Engineer: A proline sits in a loop just past one of the target's helices, with a nanobody's side chains gathered around it. The target is an Lrp/AsnC family transcriptional regulator from the DPANN group.

Target sequence: MLLNKSAMVMCGCITMKAYVQVSLDSAREKEVLEKLQSLPEVIDVHILFGEWDMIAKIDLPNPEELGSFVIDKIRSLPGVKLTSTMVIAK

Starting nanobody: QVQLVESGGGLVQAGGSLRLSCAASGFTSDDYKMHWYRQAPGKEREWVAAIYWRSGRTHYADSVKGRFTISRDNAKNTVYLQMNSLKPEDTAVYYCNVRPIGDEPYSPNYWGQGTQVTVSS

Predicted starting complex, target first:
């Protein structure tokens, strides 16, 4: 097991998954979808019907970096009005 | 567990091409988001390209759009980065990264050891 250098180097940090709901203040769903999908930390994104316009599943090391990511990389996107973050329990 | 083996790096003249490979094994999830990153000396690691394994959807950093193509071969569990019109600014160690898309609250974030790409002027 420890003889495999690739497994030792390739075993990255354990990361946490969270959902971020996104509402838009304009009809920019396609642009925002593409931008979110391009972010390495965003591992899945869906357009929704209802109160929220989109939901993103994100993968980050800890709650502090999650908060910073949402502010700096999601809320900063043109057209994003509100976000709501939920950490996955199970 | 996921294991990643990178290859294809080397020395190439500006304007040339290289194809990087990242062979992956040990997948236990149905879907993955796979990435290439690069890190030049004295710089922070930067994201280059991504592919969603199941859908095949691809995304690129602005600096490489139109020159680099990420692709996959499902039969070989391998992701490729075709790099065309290479510039000296593309010189870096290139890393493969795999992130499972599953519903588990925590999962490993897997990285390869990197392969050196050097573009001479």
């Amino acid at each position: 097991m420890l003889l495999n250098k690739s497994a030792m180097v390739m075993c990255g940090c354990i990361t946490m998954k969270a959902y971020v709901q996104v509402s838009l203040d304009s009809a920019r769903e396609k642009e925002v979808l593409e931008k979110l999908q391009s972010l390495p930390e965003v591992i899945d994104v869906h357009i929704l019907f209802g109160e929220w316009d989109m939901i993103a599943k994100i993968d980050l090391p800890n709650p502090e970096e999650l908060g910073s990511f949402v502010i700096d990389k999601i809320r900063s996107l043109p057209g994003v009005k509100l976000t709501s973050t939920m950490v996955i329990a199970k | 567990q996921v294991q990643l083996v990178e290859s294809g790096g080397g020395l190439v003249q500006a304007g040339g091409s290289l194809r990087l490979s990242c062979a992956a094994s040990g997948f236990t999830s149905d879907d993955y988001k796979m990435h290439w990153y690069r890190q030049a000396p004295g710089k922070e690691r930067e994201w280059v390209a991504a592919i969603y394994w199941r859908s095949g959807r691809t995304h690129y950093a602005d600096s490489v759009k139109g020159r680099f193509t990420i692709s996959r071969d499902n039969a070989k569990n391998t992701v490729y980065l075709q790099m065309n019109s290479l510039k000296p600014e593309d010189t870096a160690v290139y890393y493969c990264n795999v992130r499972p898309i599953g519903d588990e609250p925590y999962s490993p974030n897997y990285w390869g050891q990197g392969t050196q790409v050097t573009v001479s002027s």

How should I read this complex?

Analyst: Every structure and binding effect here is computed, not measured. Numbering runs sequentially along each chain, with no antibody scheme. That proline is the target's Pro40, approached by the binder's CDR1 and framework, while CDR3 follows the target's Thr15 to Lys17. Each variant is compared with the parent sequence, meaning the best design so far.

Engineer: The binder's Ser107, in CDR3, hydrogen-bonds through its backbone to the target's Thr15. Does Ser107 to Ala hurt binding?

Analyst: Yes, it hurts predicted binding, and no reliable pose emerges. Alanine keeps the backbone groups, so the missing hydroxyl may matter, perhaps by steadying the loop.

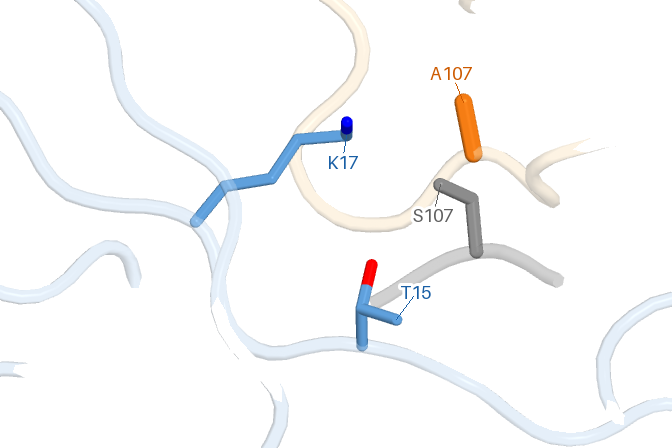
Ser107 to Ala near the target's Thr15 and Lys17, with the old side chain gray, the new one orange and target residues blue. Dashes in these pictures mark polar contacts in a single prediction; a bond that most other predictions lack is treated as absent in the text.

Engineer: Would you expect Ser107 to Leu, at that same Thr15 contact, to loosen the hold?

Analyst: Yes, the predicted hold loosens greatly, and the binder's placement is uncertain. Leucine also lacks the hydroxyl, and its bulk may crowd the paired backbones.

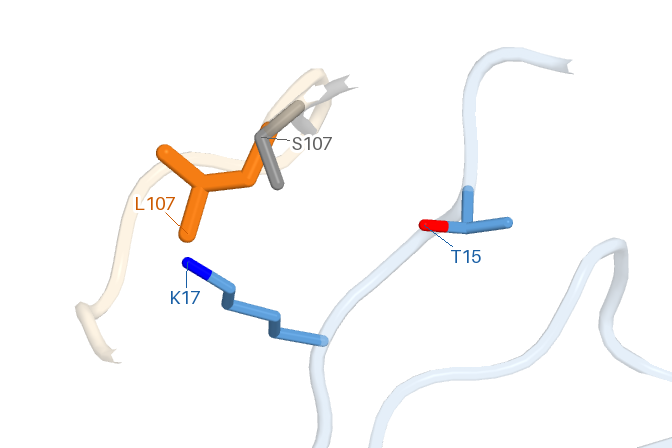
Ser107 to Leu, overlaid on the parent's pose, near the target's Thr15 and Lys17.

Engineer: Ile101, in CDR3, rests against the target's Asp44. Does the Ile101 to Phe variant bind more tightly than the parent sequence?

Analyst: No, predicted binding is weaker, with no dependable model of the complex. An aromatic ring may be too large for this spot.

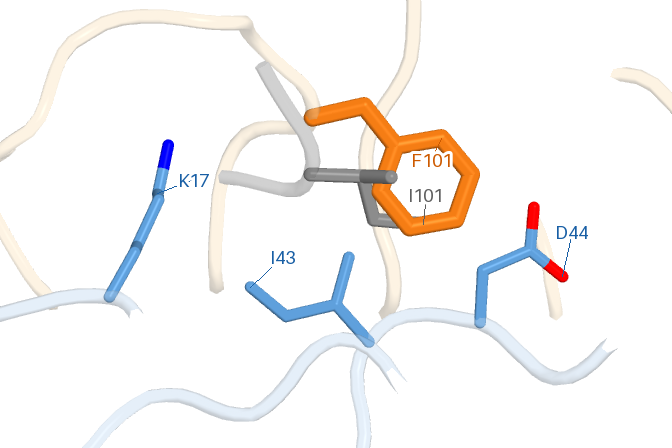
Ile101 to Phe beside the target's Lys17, Ile43 and Asp44.

Engineer: Arg99, in CDR3, lies against the target's Ile43 and hydrogen-bonds to the backbone of its Asp59. If we swap in Arg99 to Phe, does the binder hold on differently?

Analyst: Yes, it is predicted to lose much of its hold, and the docking is unclear. Phenylalanine offers neither a hydrogen-bond donor nor a positive charge, which probably suits Asp59 poorly.

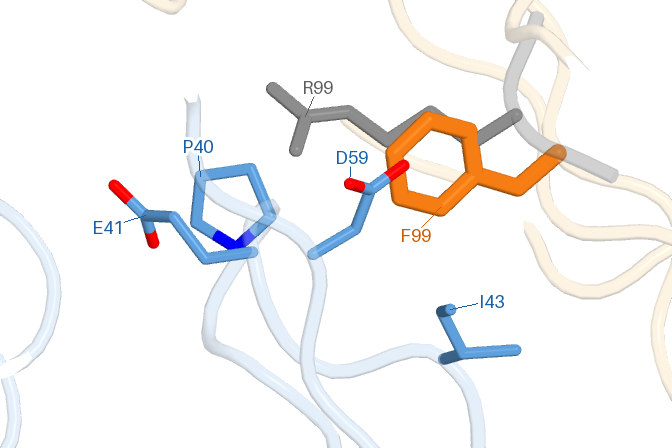
Arg99 to Phe near the target's Pro40, Ile43 and Asp59.

Engineer: Tyr32, in CDR1, makes no consistent contact with the target. Tell me whether Tyr32 to Lys affects binding.

Analyst: It seems to: predicted binding improves, and this becomes the parent sequence. Lys32 makes no lasting contact either, but the binder's Arg99 gains a salt bridge to Asp59, while its Pro100 loses a backbone hydrogen bond to Lys17. The effect looks indirect, and the contacts don't establish its cause.

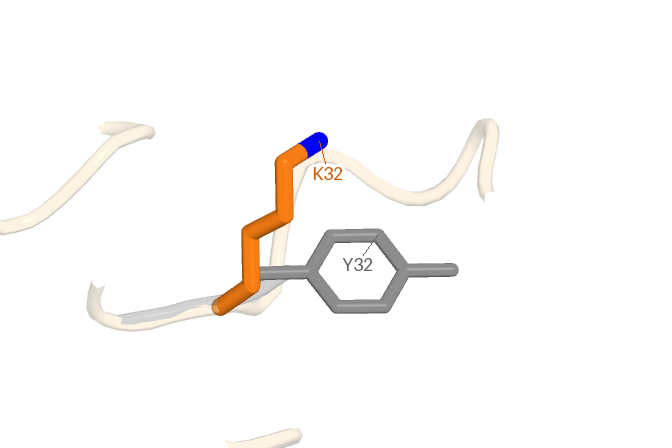
Tyr32 to Lys, with no target residue close enough to draw.

Engineer: His35, in CDR1, touches the target's Pro40 and hydrogen-bonds to its backbone. In CDR3, Ile101 meets the target's Ile43, Asp44 and Lys57, and Asn109 pairs backbones with its Cys13. Do His35 to Tyr, Ile101 to Val and Asn109 to Asp together strengthen binding?

Analyst: Yes, they strengthen predicted binding, and all three carry forward. Tyr35 and Val101 keep their predecessors' contacts, and Asp109 additionally nestles against Cys13 and Thr15. A few contacts fade, including the hydrogen bond from the binder's Lys33 to Gln37. Aromatic rings generally sit well on proline, but no single mutation can take the credit.

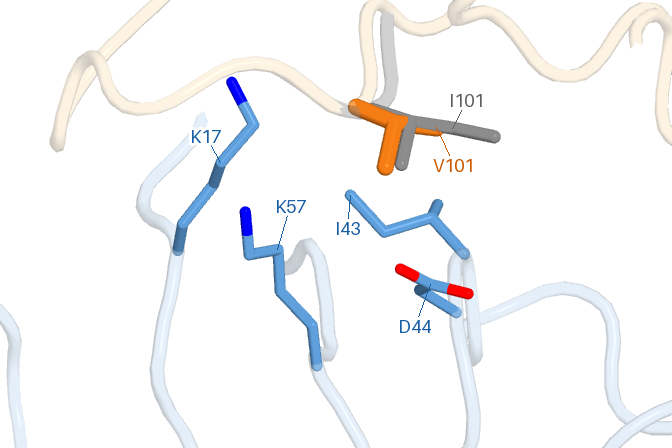
Ile101 to Val near the target's Lys17, Ile43, Asp44 and Lys57.

Engineer: In CDR3, Asp103 only grazes the target's Lys57 and Ile88, and Tyr110 has no stable contact. Do Asp103 to Arg and Tyr110 to Thr hurt binding?

Analyst: Yes, predicted binding suffers badly, leaving no trustworthy pose. Arginine may be repelled by Lys57, or Tyr110 may be supporting the loop.

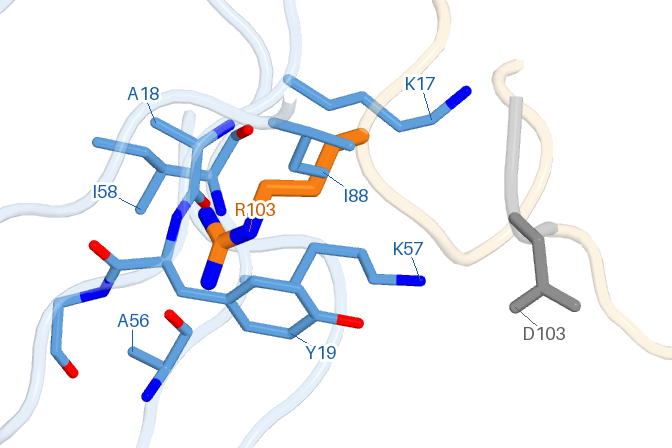
Asp103 to Arg, overlaid on the parent's pose, near the target's Lys17, Tyr19, Lys57 and Ile88.

Engineer: Tyr35 contacts the target's Pro40 and hydrogen-bonds to its backbone, and in the current model the backbone of CDR3's Pro100 bonds to the target's Lys17. Would you expect Tyr35 to Phe with Pro100 to Asp to loosen the hold?

Analyst: Yes, the modelled hold loosens sharply, and the binder finds no clear position. Phenylalanine cannot donate the hydrogen bond that histidine and tyrosine offer, although the new charge at position 100 could equally be responsible.

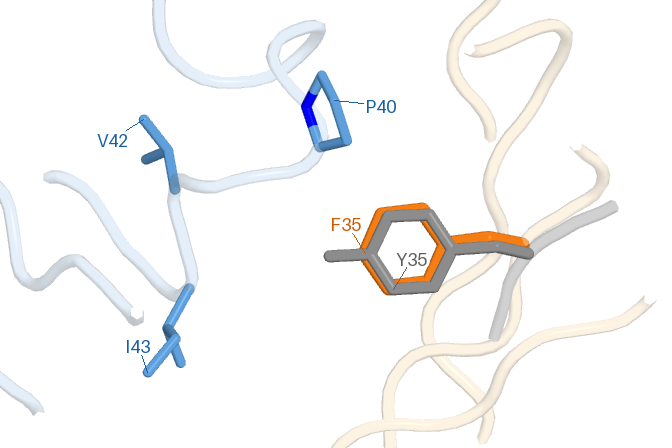
Tyr35 to Phe near the target's Pro40, Val42 and Ile43.

Engineer: Take Pro100 alone, with its backbone bond to Lys17. Does the Pro100 to Gly variant bind more tightly?

Analyst: No, predicted binding is essentially unchanged, so the parent sequence stays. Gly100 merely brushes the target's Lys17 and Ile43, suggesting that neither the ring nor that bond is essential.

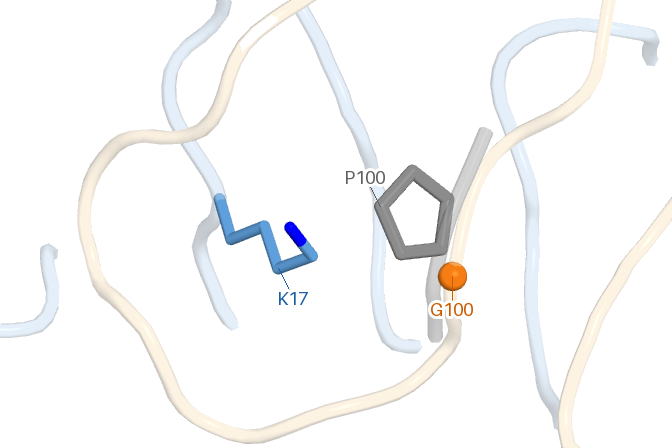
Pro100 to Gly beside the target's Lys17.

Engineer: His59, in CDR2, leans on the target's helical Gln37 and Ser38, and Ser107 pairs with its Thr15. If we swap in His59 to Tyr and Ser107 to Pro, does the hold change?

Analyst: Yes, the computed hold is far weaker, with no convincing pose. Proline lacks both the hydroxyl and a backbone NH, so it plausibly disrupts the pairing. The effect of Tyr59 alone is unknown.

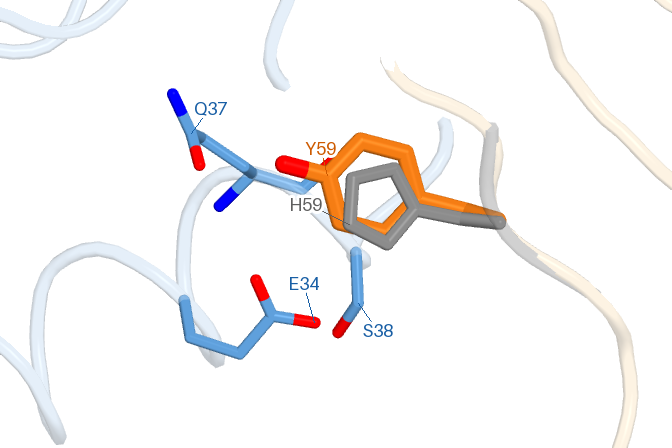
His59 to Tyr, overlaid on the parent's pose, near the target's Glu34, Gln37 and Ser38.

Engineer: In CDR2, Tyr52 hydrogen-bonds to the backbone of the target's Gln37 and Val42 and touches Ile43, while Arg57 forms a salt bridge with Glu34 and bonds to Gln37. CDR3's Pro108 skims the target's Cys13. Tell me whether Tyr52 to Asn, Arg57 to Gln and Pro108 to Asp affect binding.

Analyst: They seem to: predicted binding weakens greatly. All three new residues make only glancing contact, and the binder's Lys33 loses its bond to the Leu39 backbone. The shorter CDR2 side chains probably cannot reach their former partners, though the blame can't be divided.

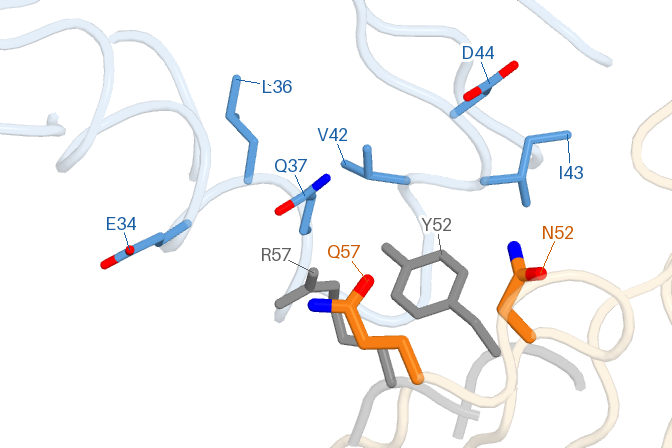
Tyr52 to Asn and Arg57 to Gln near the target's Glu34, Gln37, Val42 and Ile43.

Engineer: Glu104, in CDR3, makes a salt bridge and a backbone hydrogen bond with the target's Lys17. Does Glu104 to Tyr strengthen binding?

Analyst: No, predicted binding gets much weaker, and the pose is unresolved. Replacing the negative charge beside Lys17 with a bulky neutral ring is the likely cause.

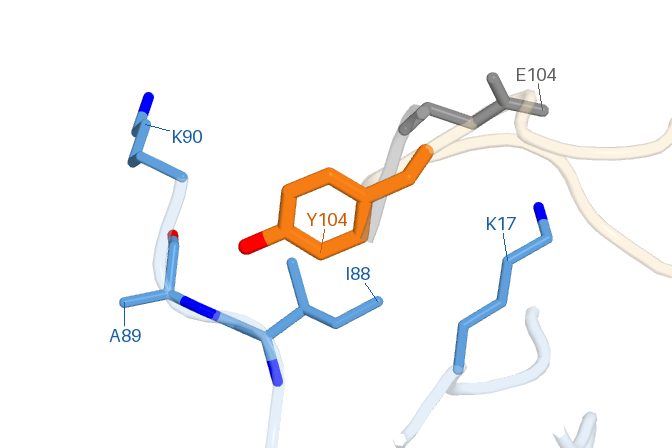
Glu104 to Tyr, overlaid on the parent's pose, near the target's Lys17, Ile88 and Lys90.

Engineer: Tyr52 bonds to the target's Gln37 and Val42, Arg99 to its Asp59 backbone, and Pro100 to its Lys17. Do Tyr52 to Ala, Arg99 to Lys and Pro100 to Leu hurt binding?

Analyst: Yes, they hurt predicted binding. Lys99 lies along Ile43 and Asp59, and Leu100 keeps the Lys17 bond, but Ala52 loses steady contact. The binder's Arg57 also lets go of its Glu34 and Gln37 bonds. New hydrogen bonds from the binder's His59, Gly102 and Asp103 apparently don't compensate.

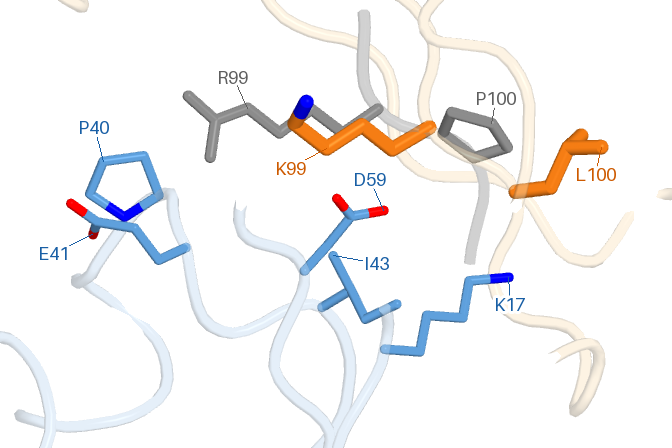
Arg99 to Lys and Pro100 to Leu near the target's Lys17, Ile43 and Asp59.

Engineer: Tyr52 has those same contacts, and the backbone of CDR3's Gly102 bonds to the target's Lys57. Would you expect Tyr52 to Leu with Gly102 to Val to loosen the hold?

Analyst: Yes, a much looser hold is predicted, without a credible pose. Leucine cannot make tyrosine's side-chain hydrogen bonds, and branched valine may strain the loop. Either could account for it.

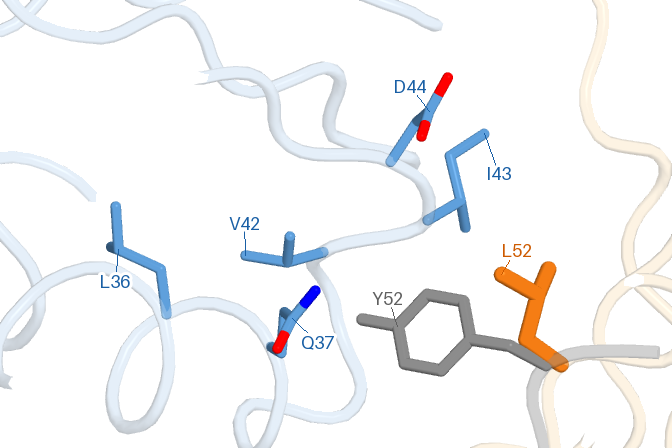
Tyr52 to Leu, overlaid on the parent's pose, near the target's Gln37, Val42 and Ile43.

Engineer: Return to Arg99 against the target's Asp59 and Pro100 bonded to its Lys17. With just Arg99 to Lys and Pro100 to Leu, does the variant bind more tightly?

Analyst: Yes, it is predicted to bind more tightly and becomes the parent sequence. Lys99 touches Ile43 and forms a salt bridge with Asp59, a plausible source of the gain, while Leu100 keeps the backbone bond. The earlier variant with this pair differs only by Ala52, which pins that setback on losing Tyr52.

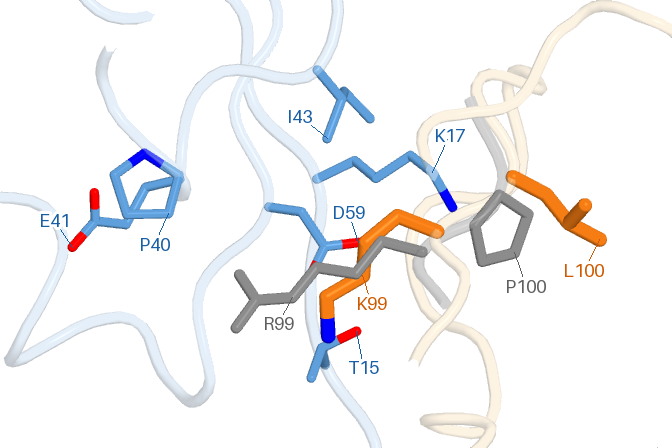
Arg99 to Lys and Pro100 to Leu near the target's Thr15, Lys17, Ile43 and Asp59.

Engineer: Val101 sits against the target's Ile43 and Asp44, and both it and Gly102 bond through their backbones to its Lys57. If we swap in Val101 to Ile and Gly102 to Asn, does the hold change?

Analyst: Yes, it holds on better in the prediction, and both carry forward. The restored Ile101 makes the same contacts as valine, Asn102 makes no steady ones, and Leu100 loses its Lys17 bond. The contacts don't explain this improvement.

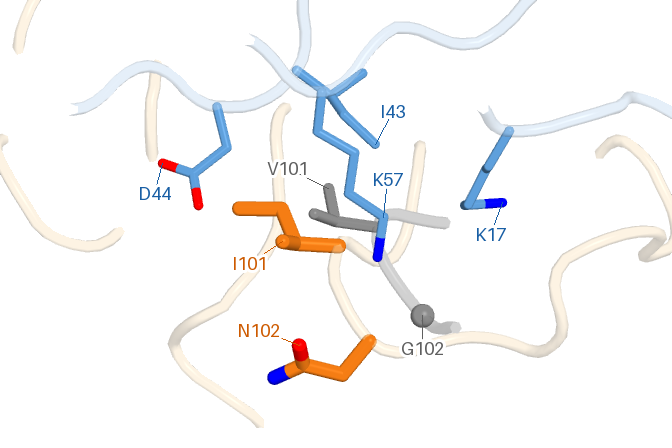
Val101 to Ile and Gly102 to Asn near the target's Lys17, Ile43, Asp44 and Lys57.

Engineer: Lys99 touches the target's Ile43 and pairs with its Asp59, while Asn102 stays largely clear. Tell me whether Lys99 to Arg and Asn102 to Gly affect binding.

Analyst: They seem to: predicted binding weakens. Arg99 bonds to the Asp59 backbone but gives up the salt bridge and Ile43 contact, and the binder's Ser107 loses a bond to Lys17. Gly102 and Leu100 regain backbone bonds, yet these seem insufficient. Either reversal may contribute.

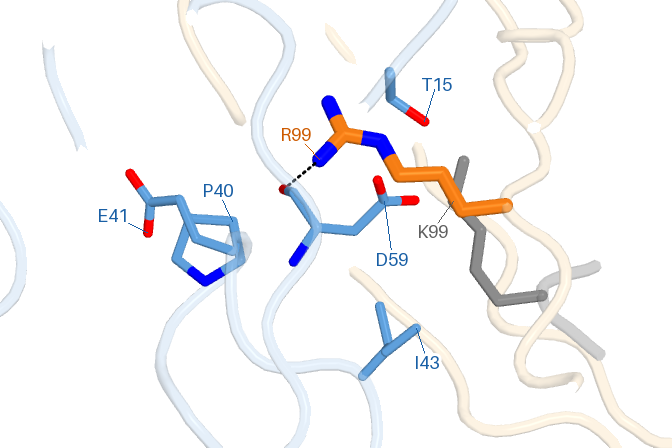
Lys99 to Arg near the target's Pro40, Ile43 and Asp59.

Engineer: Which design comes out best overall?

Analyst: The one carrying Tyr32 to Lys, His35 to Tyr, Arg99 to Lys, Pro100 to Leu, Gly102 to Asn and Asn109 to Asp. Its predicted binding is far better than the starting design's, and its interface is modelled with confidence.

Final nanobody: QVQLVESGGGLVQAGGSLRLSCAASGFTSDDKKMYWYRQAPGKEREWVAAIYWRSGRTHYADSVKGRFTISRDNAKNTVYLQMNSLKPEDTAVYYCNVKLINDEPYSPDYWGQGTQVTVSS

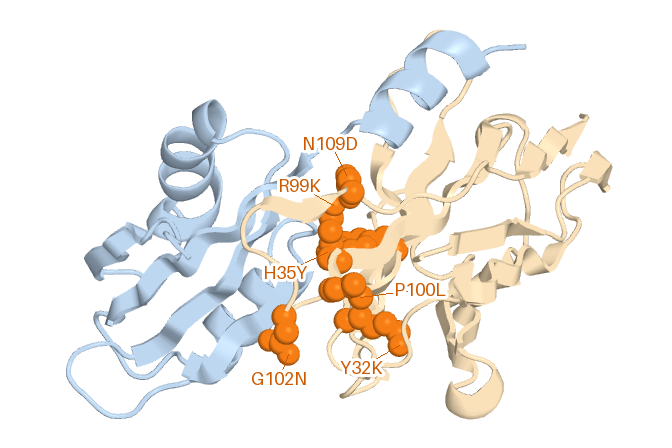
The final complex, with the target pale blue, the binder pale orange and side chains that differ from the start as orange spheres.

Engineer: What does this target want from a binder?

Analyst: The predictions favor hydrogen-bond donors facing the target's exposed backbone from Gln37 to Val42: the binder's Lys33, Tyr52 and, against Pro40, Tyr35. They favor a positive side chain at binder position 99, with lysine in the best design, reaching past Ile43 to Asp59, and a branched aliphatic residue at 101. CDR3 does best pairing backbones along the target's Cys13 to Lys17, with a small, polar serine at 107 and glutamate at 104. Position 100 is more forgiving.

They disfavor phenylalanine at 99 or 101, tyrosine at 104, alanine or leucine at 107, and losing Tyr52. Less certainly, since these come with other mutations, they disfavor proline at 107, arginine at 103 and removing the hydroxyl at 35.